# Fitting a nanobody to the surface of ketosteroid isomerase

The chosen site on ketosteroid isomerase from Pseudonocardiaceae poses a mixed chemical problem. Its largely helical surface sets greasy side chains and exposed backbone beside both acidic and basic groups. A binder has to cover the nonpolar parts without stranding a charge or a hydrogen-bonding partner away from water.

Target sequence: MTDTATRSAVGIVEDGYAAFLRGDIPALLALLDPQVSWTEAEGSAYAGTFVGHDALVQGVFLPLGEDWESFTPVPAEFFHCGGTVIAVGAFEGTHRSTGASMTSRFAHLFRLRDGRIVEFESINDTYTVRAAMT

Starting nanobody: QVQLQESGGGLVQAGGSLRLSCAASGTTAKILLMGWYRQAPGKEREFVATITNGGRTKYADSVKGRFTISRDNAKNTVYLQMNSLKPEDTAVYYCAVRLETNLWDKYWGQGTQVTVSS

The two are predicted to dock like this:
Amino acid sequence: MTDTATRSAVGIVEDGYAAFLRGDIPALLALLDPQVSWTEAEGSAYAGTFVGHDALVQGVFLPLGEDWESFTPVPAEFFHCGGTVIAVGAFEGTHRSTGASMTSRFAHLFRLRDGRIVEFESINDTYTVRAAMT
Amino acid sequence: QVQLQESGGGLVQAGGSLRLSCAASGTTAKILLMGWYRQAPGKEREFVATITNGGRTKYADSVKGRFTISRDNAKNTVYLQMNSLKPEDTAVYYCAVRLETNLWDKYWGQGTQVTVSS
């Protein structure tokens, strides 16, 4: 049983990466506000702003599962100020159709309120990701 | 523990058709993705088709227009209708599923042989 009474903002974000790494969608969604605003970078094949859990699953998580044999965000550093967490790291992945592997640097912006992530934005090297897809 | 039971393979002449089935059991977790892969002798296993729990499909270029994937969510069963079969479609065909609790890893069936003769 997880002790949620004292979870820090960075701890919540770290739990999100852990859930994503396991591919545990219900566990990841439990950390996100029901009305979360999730923005993927404009150059991404998954570009857009997805509001709410269903939109996010249908627009980001399922397409990632469909397209990639593996897709792993690996955070290296966390910065926290004023309800905002920034995680800097790299995606690693291997594309299903092309067989190509890639590493793409990212900065992920998380805004938290009442112990839940209410906003997310991915800023990353979209060219490297797209190049692996073709 | 998820168990996958494939059926429908066999020997067929070029130009013919086969329908593969795969039933998943042993889990209460939602199956988000179901799909088919194939492996010819001496080659790596390759993607054939996938279908999401909402019905969105994707296909390898080599089978587009000839193969159709579908699923019955009530039976946790995925199907592959293979038409206009060619000798190069000869392979062991594997069912694969991905659960909502482990989206990145696949559970695999034991495979079913499809042999297309000229």

Every structure and outcome here is a model's prediction, not a laboratory measurement. Residues are numbered sequentially along each chain, without an antibody numbering scheme. Each mutant is built from and compared with the reference, the best design so far. Substituted residues always belong to the binder, and the partners they touch belong to the target.

## 1. W104M

Trp104, in CDR3, rests against the target's Phe20, Gly23 and Leu64 and hydrogen-bonds to the Phe20 backbone. Relative to the reference, W104M makes a far poorer predicted binder. The model cannot place the mutant reliably, perhaps because methionine offers neither the indole's broad face nor its hydrogen-bond donor.

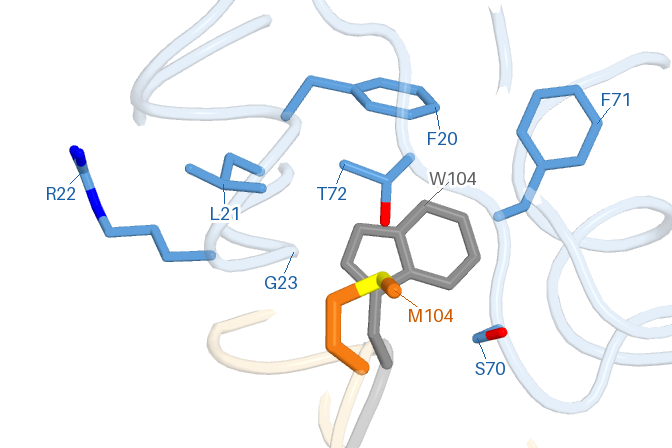
W104M near target Phe20 and Gly23, with the old side chain gray, the new one orange and target residues blue. The close-ups each come from a single predicted structure, whose polar contacts are dashed; the discussion ignores those that don't recur across predictions.

## 2. K58H

Lys58, in CDR2, lies against Glu66 and forms a salt bridge with Asp67. The predicted effect of K58H on binding is a large reduction. Histidine keeps no consistent hold on the target; shorter and mostly uncharged, it is probably ill suited to this acidic pair.

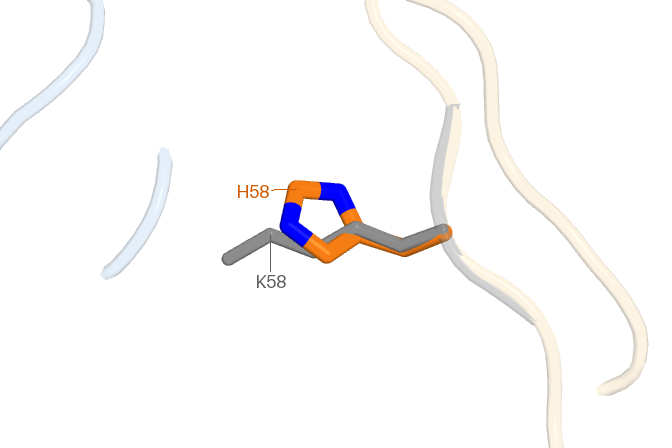
K58H, with the old binder laid onto the new pose and no target residue close enough to draw.

## 3. N102D

Asn102, in CDR3, makes a backbone-to-backbone hydrogen bond with Gly23. Swapped into the reference, N102D boosts predicted binding and is carried forward. The backbone bond persists, and contacts appear elsewhere: binder Leu32 meets Val57, binder Thr101 meets Pro26, and binder Arg98 pairs with Glu66. Aspartate gains no partner itself, so its benefit may be indirect.

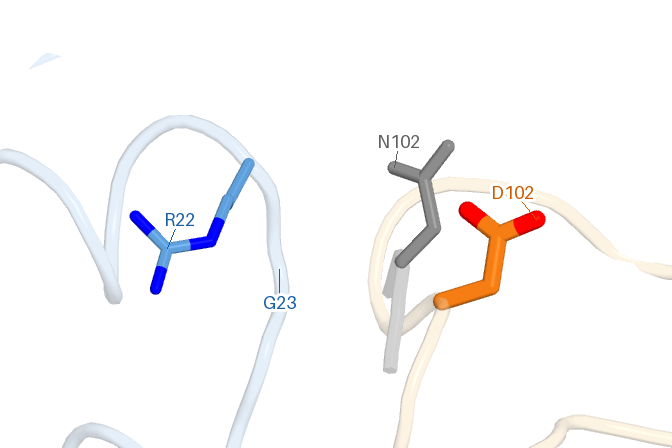
N102D beside target Arg22 and Gly23.

## 4. L32V

Leu32, in CDR1, touches the nonpolar Val57 and Leu62. Between the reference and L32V, the model favors neither, so leucine stays. Valine loses Val57 but keeps Leu62, while other contacts reshuffle. A smaller aliphatic group appears sufficient here.

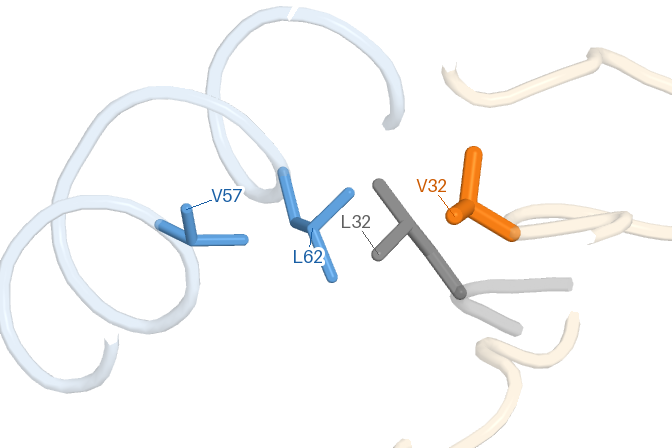
L32V beside target Val57 and Leu62.

## 5. L33F/R56Y/E100N

Leu33 (CDR1) touches Leu62 and Glu66, and Arg56 (CDR2) hydrogen-bonds to the Gln58 backbone. Glu100 (CDR3) bonds backbone to backbone with Ile25 and leans on Pro26. Together, these substitutions are predicted to reduce affinity sharply. No dependable complex emerges. The added rings may crowd the interface, but no single substitution can be blamed.

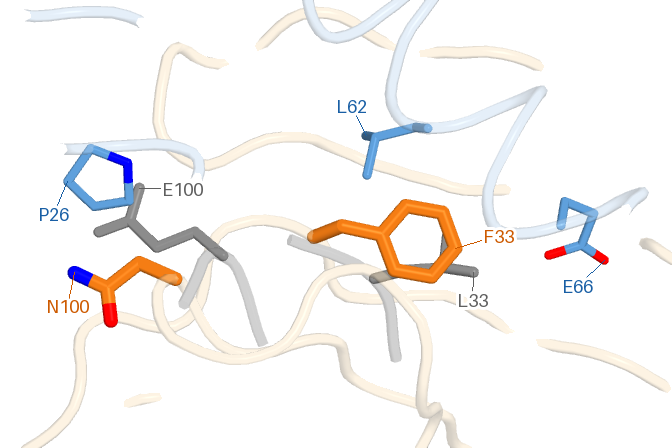
The E100N and L33F substitutions near target Pro26, Leu62 and Glu66.

## 6. R56L

Arg56 donates a hydrogen bond to the Gln58 backbone. Per the model, R56L probably leaves recognition of the target intact, and the reference is retained. Leucine finds no lasting partner, suggesting that the arginine's bond contributes little in this design.

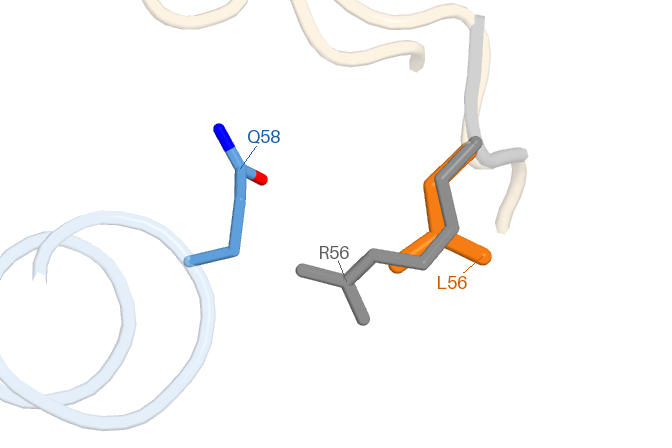
R56L near target Gln58.

## 7. L33D/R56Y/D102E

Leu33 contacts Leu62 and Glu66, Arg56 bonds to the Gln58 backbone, and Asp102 bonds to the Gly23 backbone. Relative to the reference, this mutant is a much weaker predicted binder. Glu102 keeps the backbone bond and Tyr56 rests on Gln58, but Asp33 only grazes Leu62. A carboxylate between a leucine and a glutamate is a plausible culprit, though its effect is not isolated.

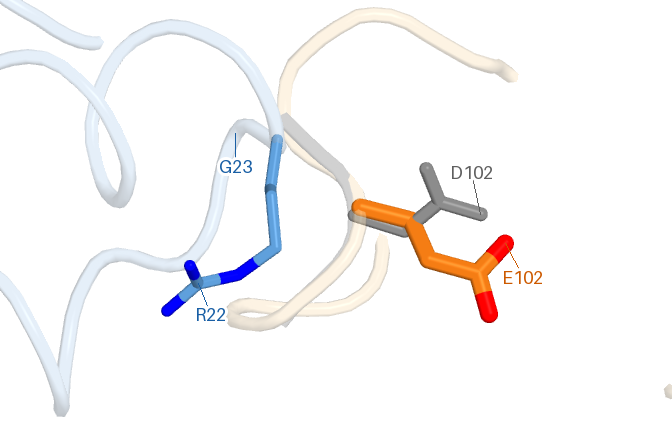
The D102E substitution beside target Arg22 and Gly23.

## 8. L32F

Leu32 sits against Val57 and Leu62. The computed effect of L32F is a steep reduction in binding. Phenylalanine retains only Leu62, and binder Leu33 loses its own contact with that residue. Since valine is tolerated, the ring's bulk probably disturbs its neighbors.

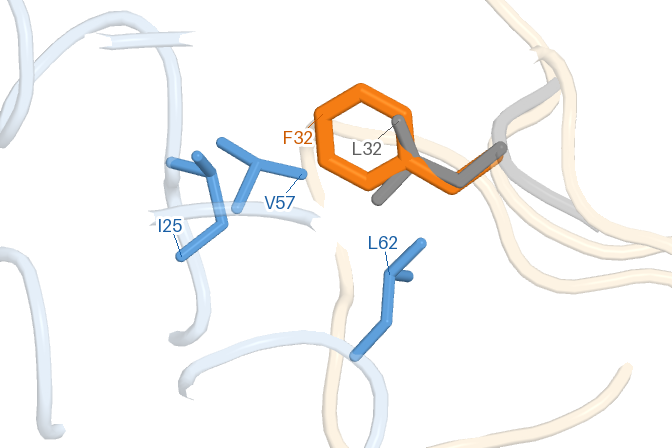
L32F near target Ile25, Val57 and Leu62.

## 9. R98E

Arg98, in CDR3, lies along Gly65 and Glu66, bonding to the former's backbone and forming a salt bridge with the latter, close to the like-charged Arg96. Introduced into the reference, R98E severely impairs predicted binding. Glutamate only brushes these three residues, and binder Lys106 also loses a salt bridge with Glu66. The likely problem is a new negative charge facing that target glutamate.

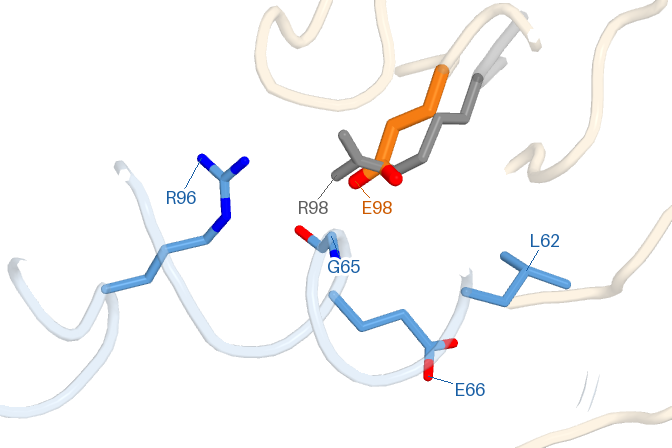
R98E near target Gly65, Glu66 and Arg96.

## 10. L32W

Leu32 spans the side chains of Val57 and Leu62. Of the reference and L32W, the better predicted binder is the reference, by a wide margin. Tryptophan reaches Leu62, Gly65 and Glu66, and the nanobody shifts, gaining salt bridges but losing hydrogen bonds to Gln58. As with phenylalanine, the ring seems too large for the original fit.

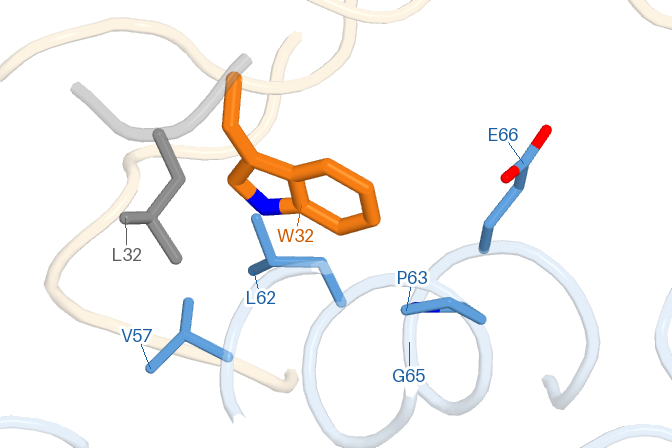
L32W near target Val57, Leu62, Gly65 and Glu66.

## 11. W104H

In the current reference, Trp104 contacts Phe20, Gly23, Leu64, Gly65 and Phe71. It hydrogen-bonds to the Phe20 and Leu21 backbones and, through its own backbone, to Arg96. W104H is predicted to lower affinity greatly. Histidine bonds to the backbones of Phe20, Leu21 and Gly23 but nestles only against Gly23. Hydrogen bonds apparently cannot replace the lost nonpolar contact.

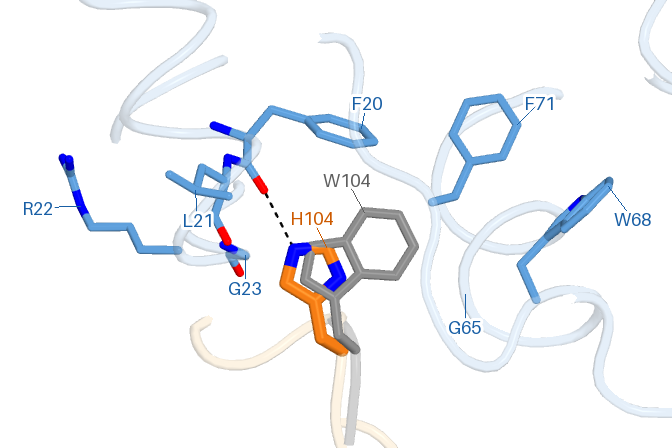
W104H near target Phe20, Leu21, Gly23 and Phe71.

## 12. W104Y

Trp104 covers the patch formed by Phe20, Leu64 and Phe71 while bonding to nearby backbone. According to the model, W104Y probably impairs recognition severely. The mutant has no trustworthy placement. Aromatic character alone seems insufficient, as tyrosine differs from tryptophan in both shape and donor position.

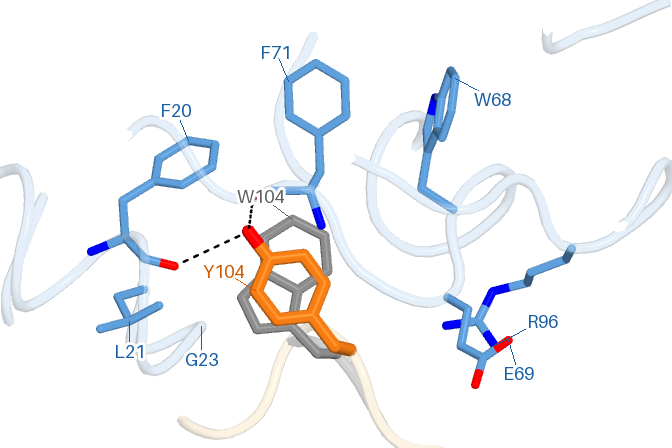
W104Y near target Phe20, Leu21 and Phe71.

## 13. L103M

Leu103, in CDR3, bonds backbone to backbone with Gly23 and fits against Gly23, Ile25, Phe61 and Gly65. Compared with the reference, L103M gives a far poorer predicted binder. Methionine keeps most of these contacts and trades Gly65 for Phe20, while binder Asn53 and Thr101 lose Gln58 and Pro26, respectively. Leucine's branched shape may matter, but the contacts do not fully explain so large a drop.

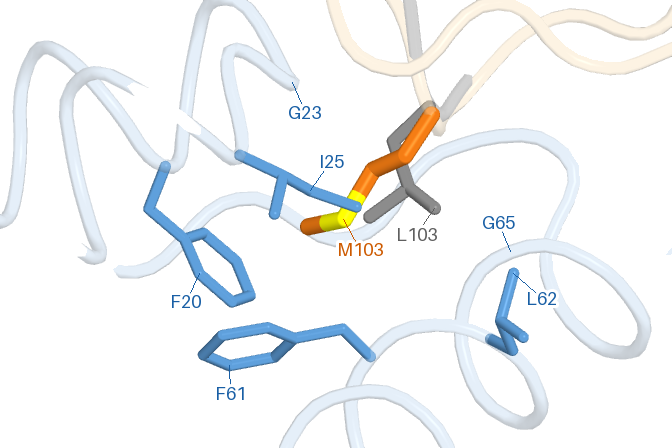
L103M among target Phe20, Gly23, Ile25 and Phe61.

## 14. L33I/K58R/R98T

Leu33 touches Leu62 and Glu66, Lys58 has no stable partner in this reference, and Arg98 engages Gly65 and Glu66 near Arg96. The predicted effect on binding is an improvement, and all three substitutions enter the reference. Ile33 keeps leucine's partners, Arg58 forms salt bridges with Glu66 and Asp67, and Thr98 disengages. Binder Thr50 and Arg56 also gain bonds to Glu66.

CDR2 appears to take over the acidic patch, although credit cannot go to one substitution. Arg98 is dispensable in this combination, consistent with R98E suffering from the added negative charge.

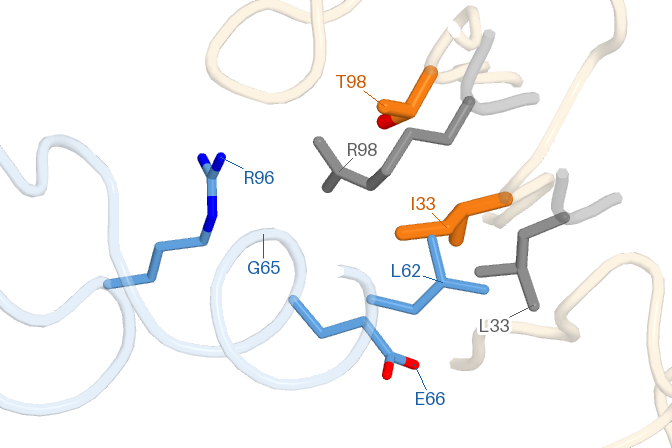
The L33I and R98T substitutions near target Leu62, Gly65, Glu66 and Arg96.

## 15. L103E

Leu103 lies against Ile25, Phe61 and two glycines, with its backbone bonded to Gly23. Placed in the reference, L103E drastically impairs predicted binding. The model settles on no clear arrangement, plausibly because burying a carboxylate among nonpolar groups is costly.

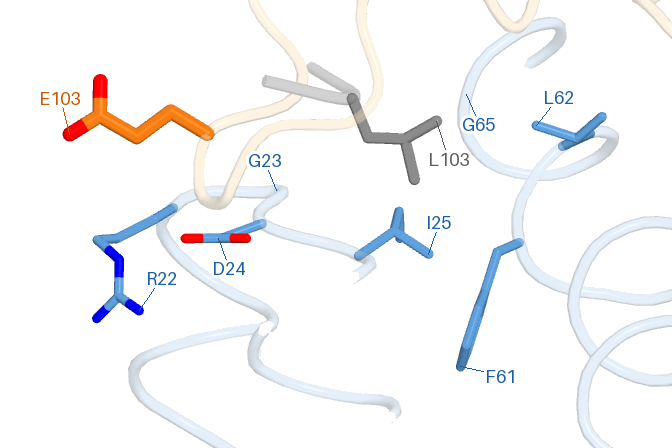
L103E laid onto the earlier design's pose, near target Gly23, Ile25 and Phe61.

## 16. D102Y/L103Y/W104G

Asp102 and Leu103 both bond to the Gly23 backbone, while Leu103 and Trp104 cover nonpolar residues including Ile25, Phe61, Phe20 and Phe71. Of the two designs, the reference is by far the better predicted binder. The mutant's position is unresolved. Losing the indole could be enough, given the other Trp104 mutants, but the three effects cannot be separated.

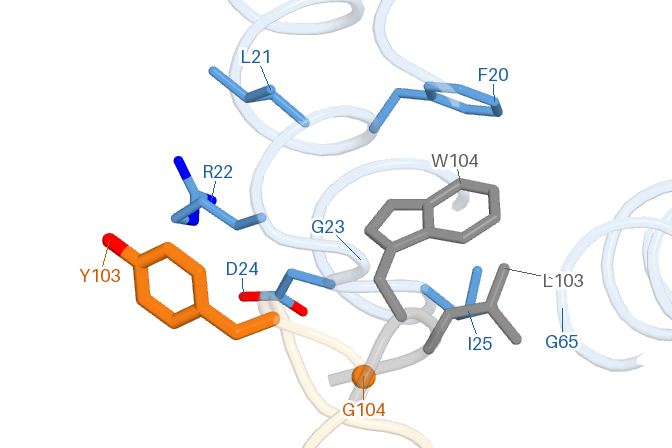
The W104G and L103Y substitutions laid onto the earlier design's pose, near target Phe20, Gly23 and Ile25.

## 17. K106R

Lys106, in CDR3, now rests against Arg96 despite their shared positive charge. K106R is predicted to enhance affinity and becomes the reference. Arginine stays beside Arg96 and adds a hydrogen bond to the Glu66 backbone. That bond may explain the gain, and flat guanidinium groups can also stack despite their like charges.

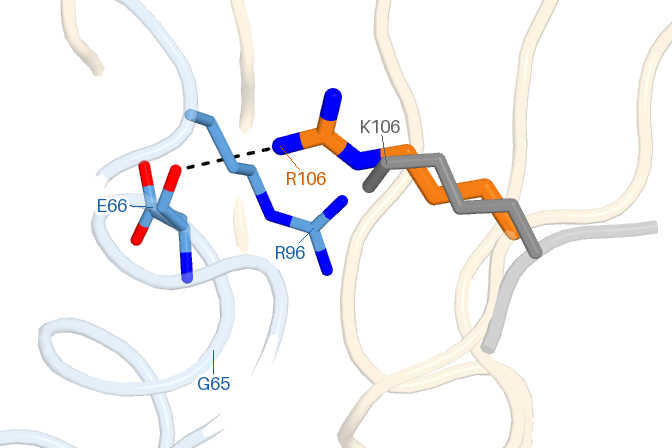
K106R near target Gly65, Glu66 and Arg96.

## 18. W104N

Trp104 contacts Phe20, Gly23, Leu64, Gly65 and Phe71, with hydrogen bonds to the Phe20 backbone and Arg96. In the model, W104N probably weakens recognition greatly, so tryptophan stays. Asparagine makes only a bond to the Leu21 backbone, and binder Arg106 loses its contacts with Glu66 and Arg96. Again, a small polar group seems unable to stand in for the indole.

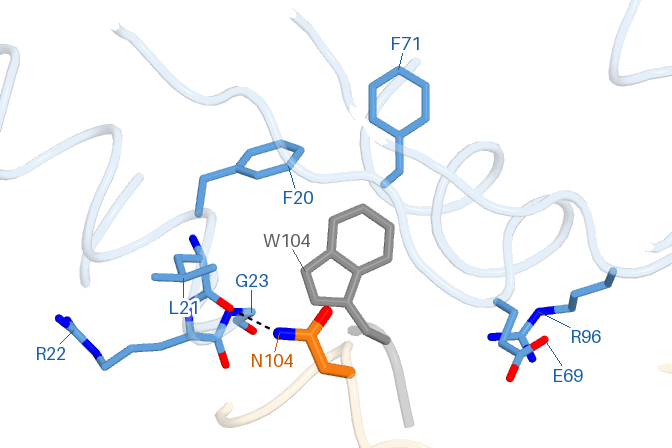
W104N near target Phe20, Leu21 and Phe71.

## What the target wants

The best design carries L33I/K58R/R98T/N102D/K106R. It is predicted to bind far better than the starting nanobody, with a confidently modelled interface.

Final nanobody: QVQLQESGGGLVQAGGSLRLSCAASGTTAKILIMGWYRQAPGKEREFVATITNGGRTRYADSVKGRFTISRDNAKNTVYLQMNSLKPEDTAVYYCAVTLETDLWDRYWGQGTQVTVSS

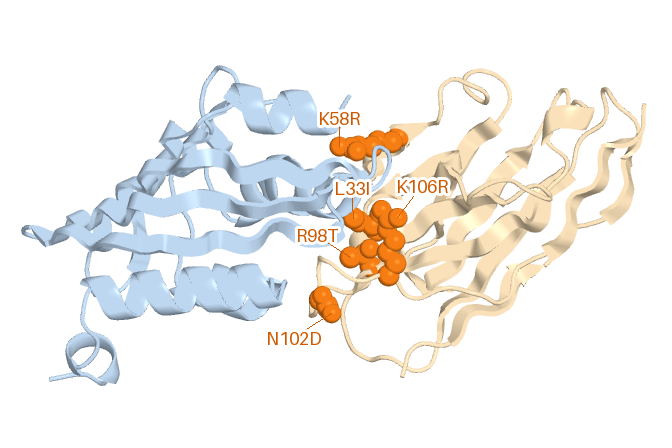
The final complex, with the target pale blue, the binder pale orange and side chains that differ from the start shown as orange spheres.

The predictions favor a nonpolar anchor in CDR3: binder Leu103 against target Ile25 and Phe61, and binder Trp104 against target Phe20, Leu64 and Phe71. No tested replacement of either is tolerated. Backbone bonds from binder positions 100, 102 and 103 to target Ile25 and Gly23 secure the loop, with aspartate preferred over asparagine at 102.

Around target Leu62, the predictions favor modest aliphatic side chains: leucine or valine at binder position 32, and leucine or isoleucine at 33. Target Glu66 and Asp67 suit positive charges and hydrogen-bond donors, supplied by binder Arg58, Thr50, Arg56 and Arg106, although Arg56 proves replaceable in an earlier reference. The choices to avoid are aromatic bulk at 32, histidine at 58, acids at 98 or 103, and anything that gives up the indole at 104.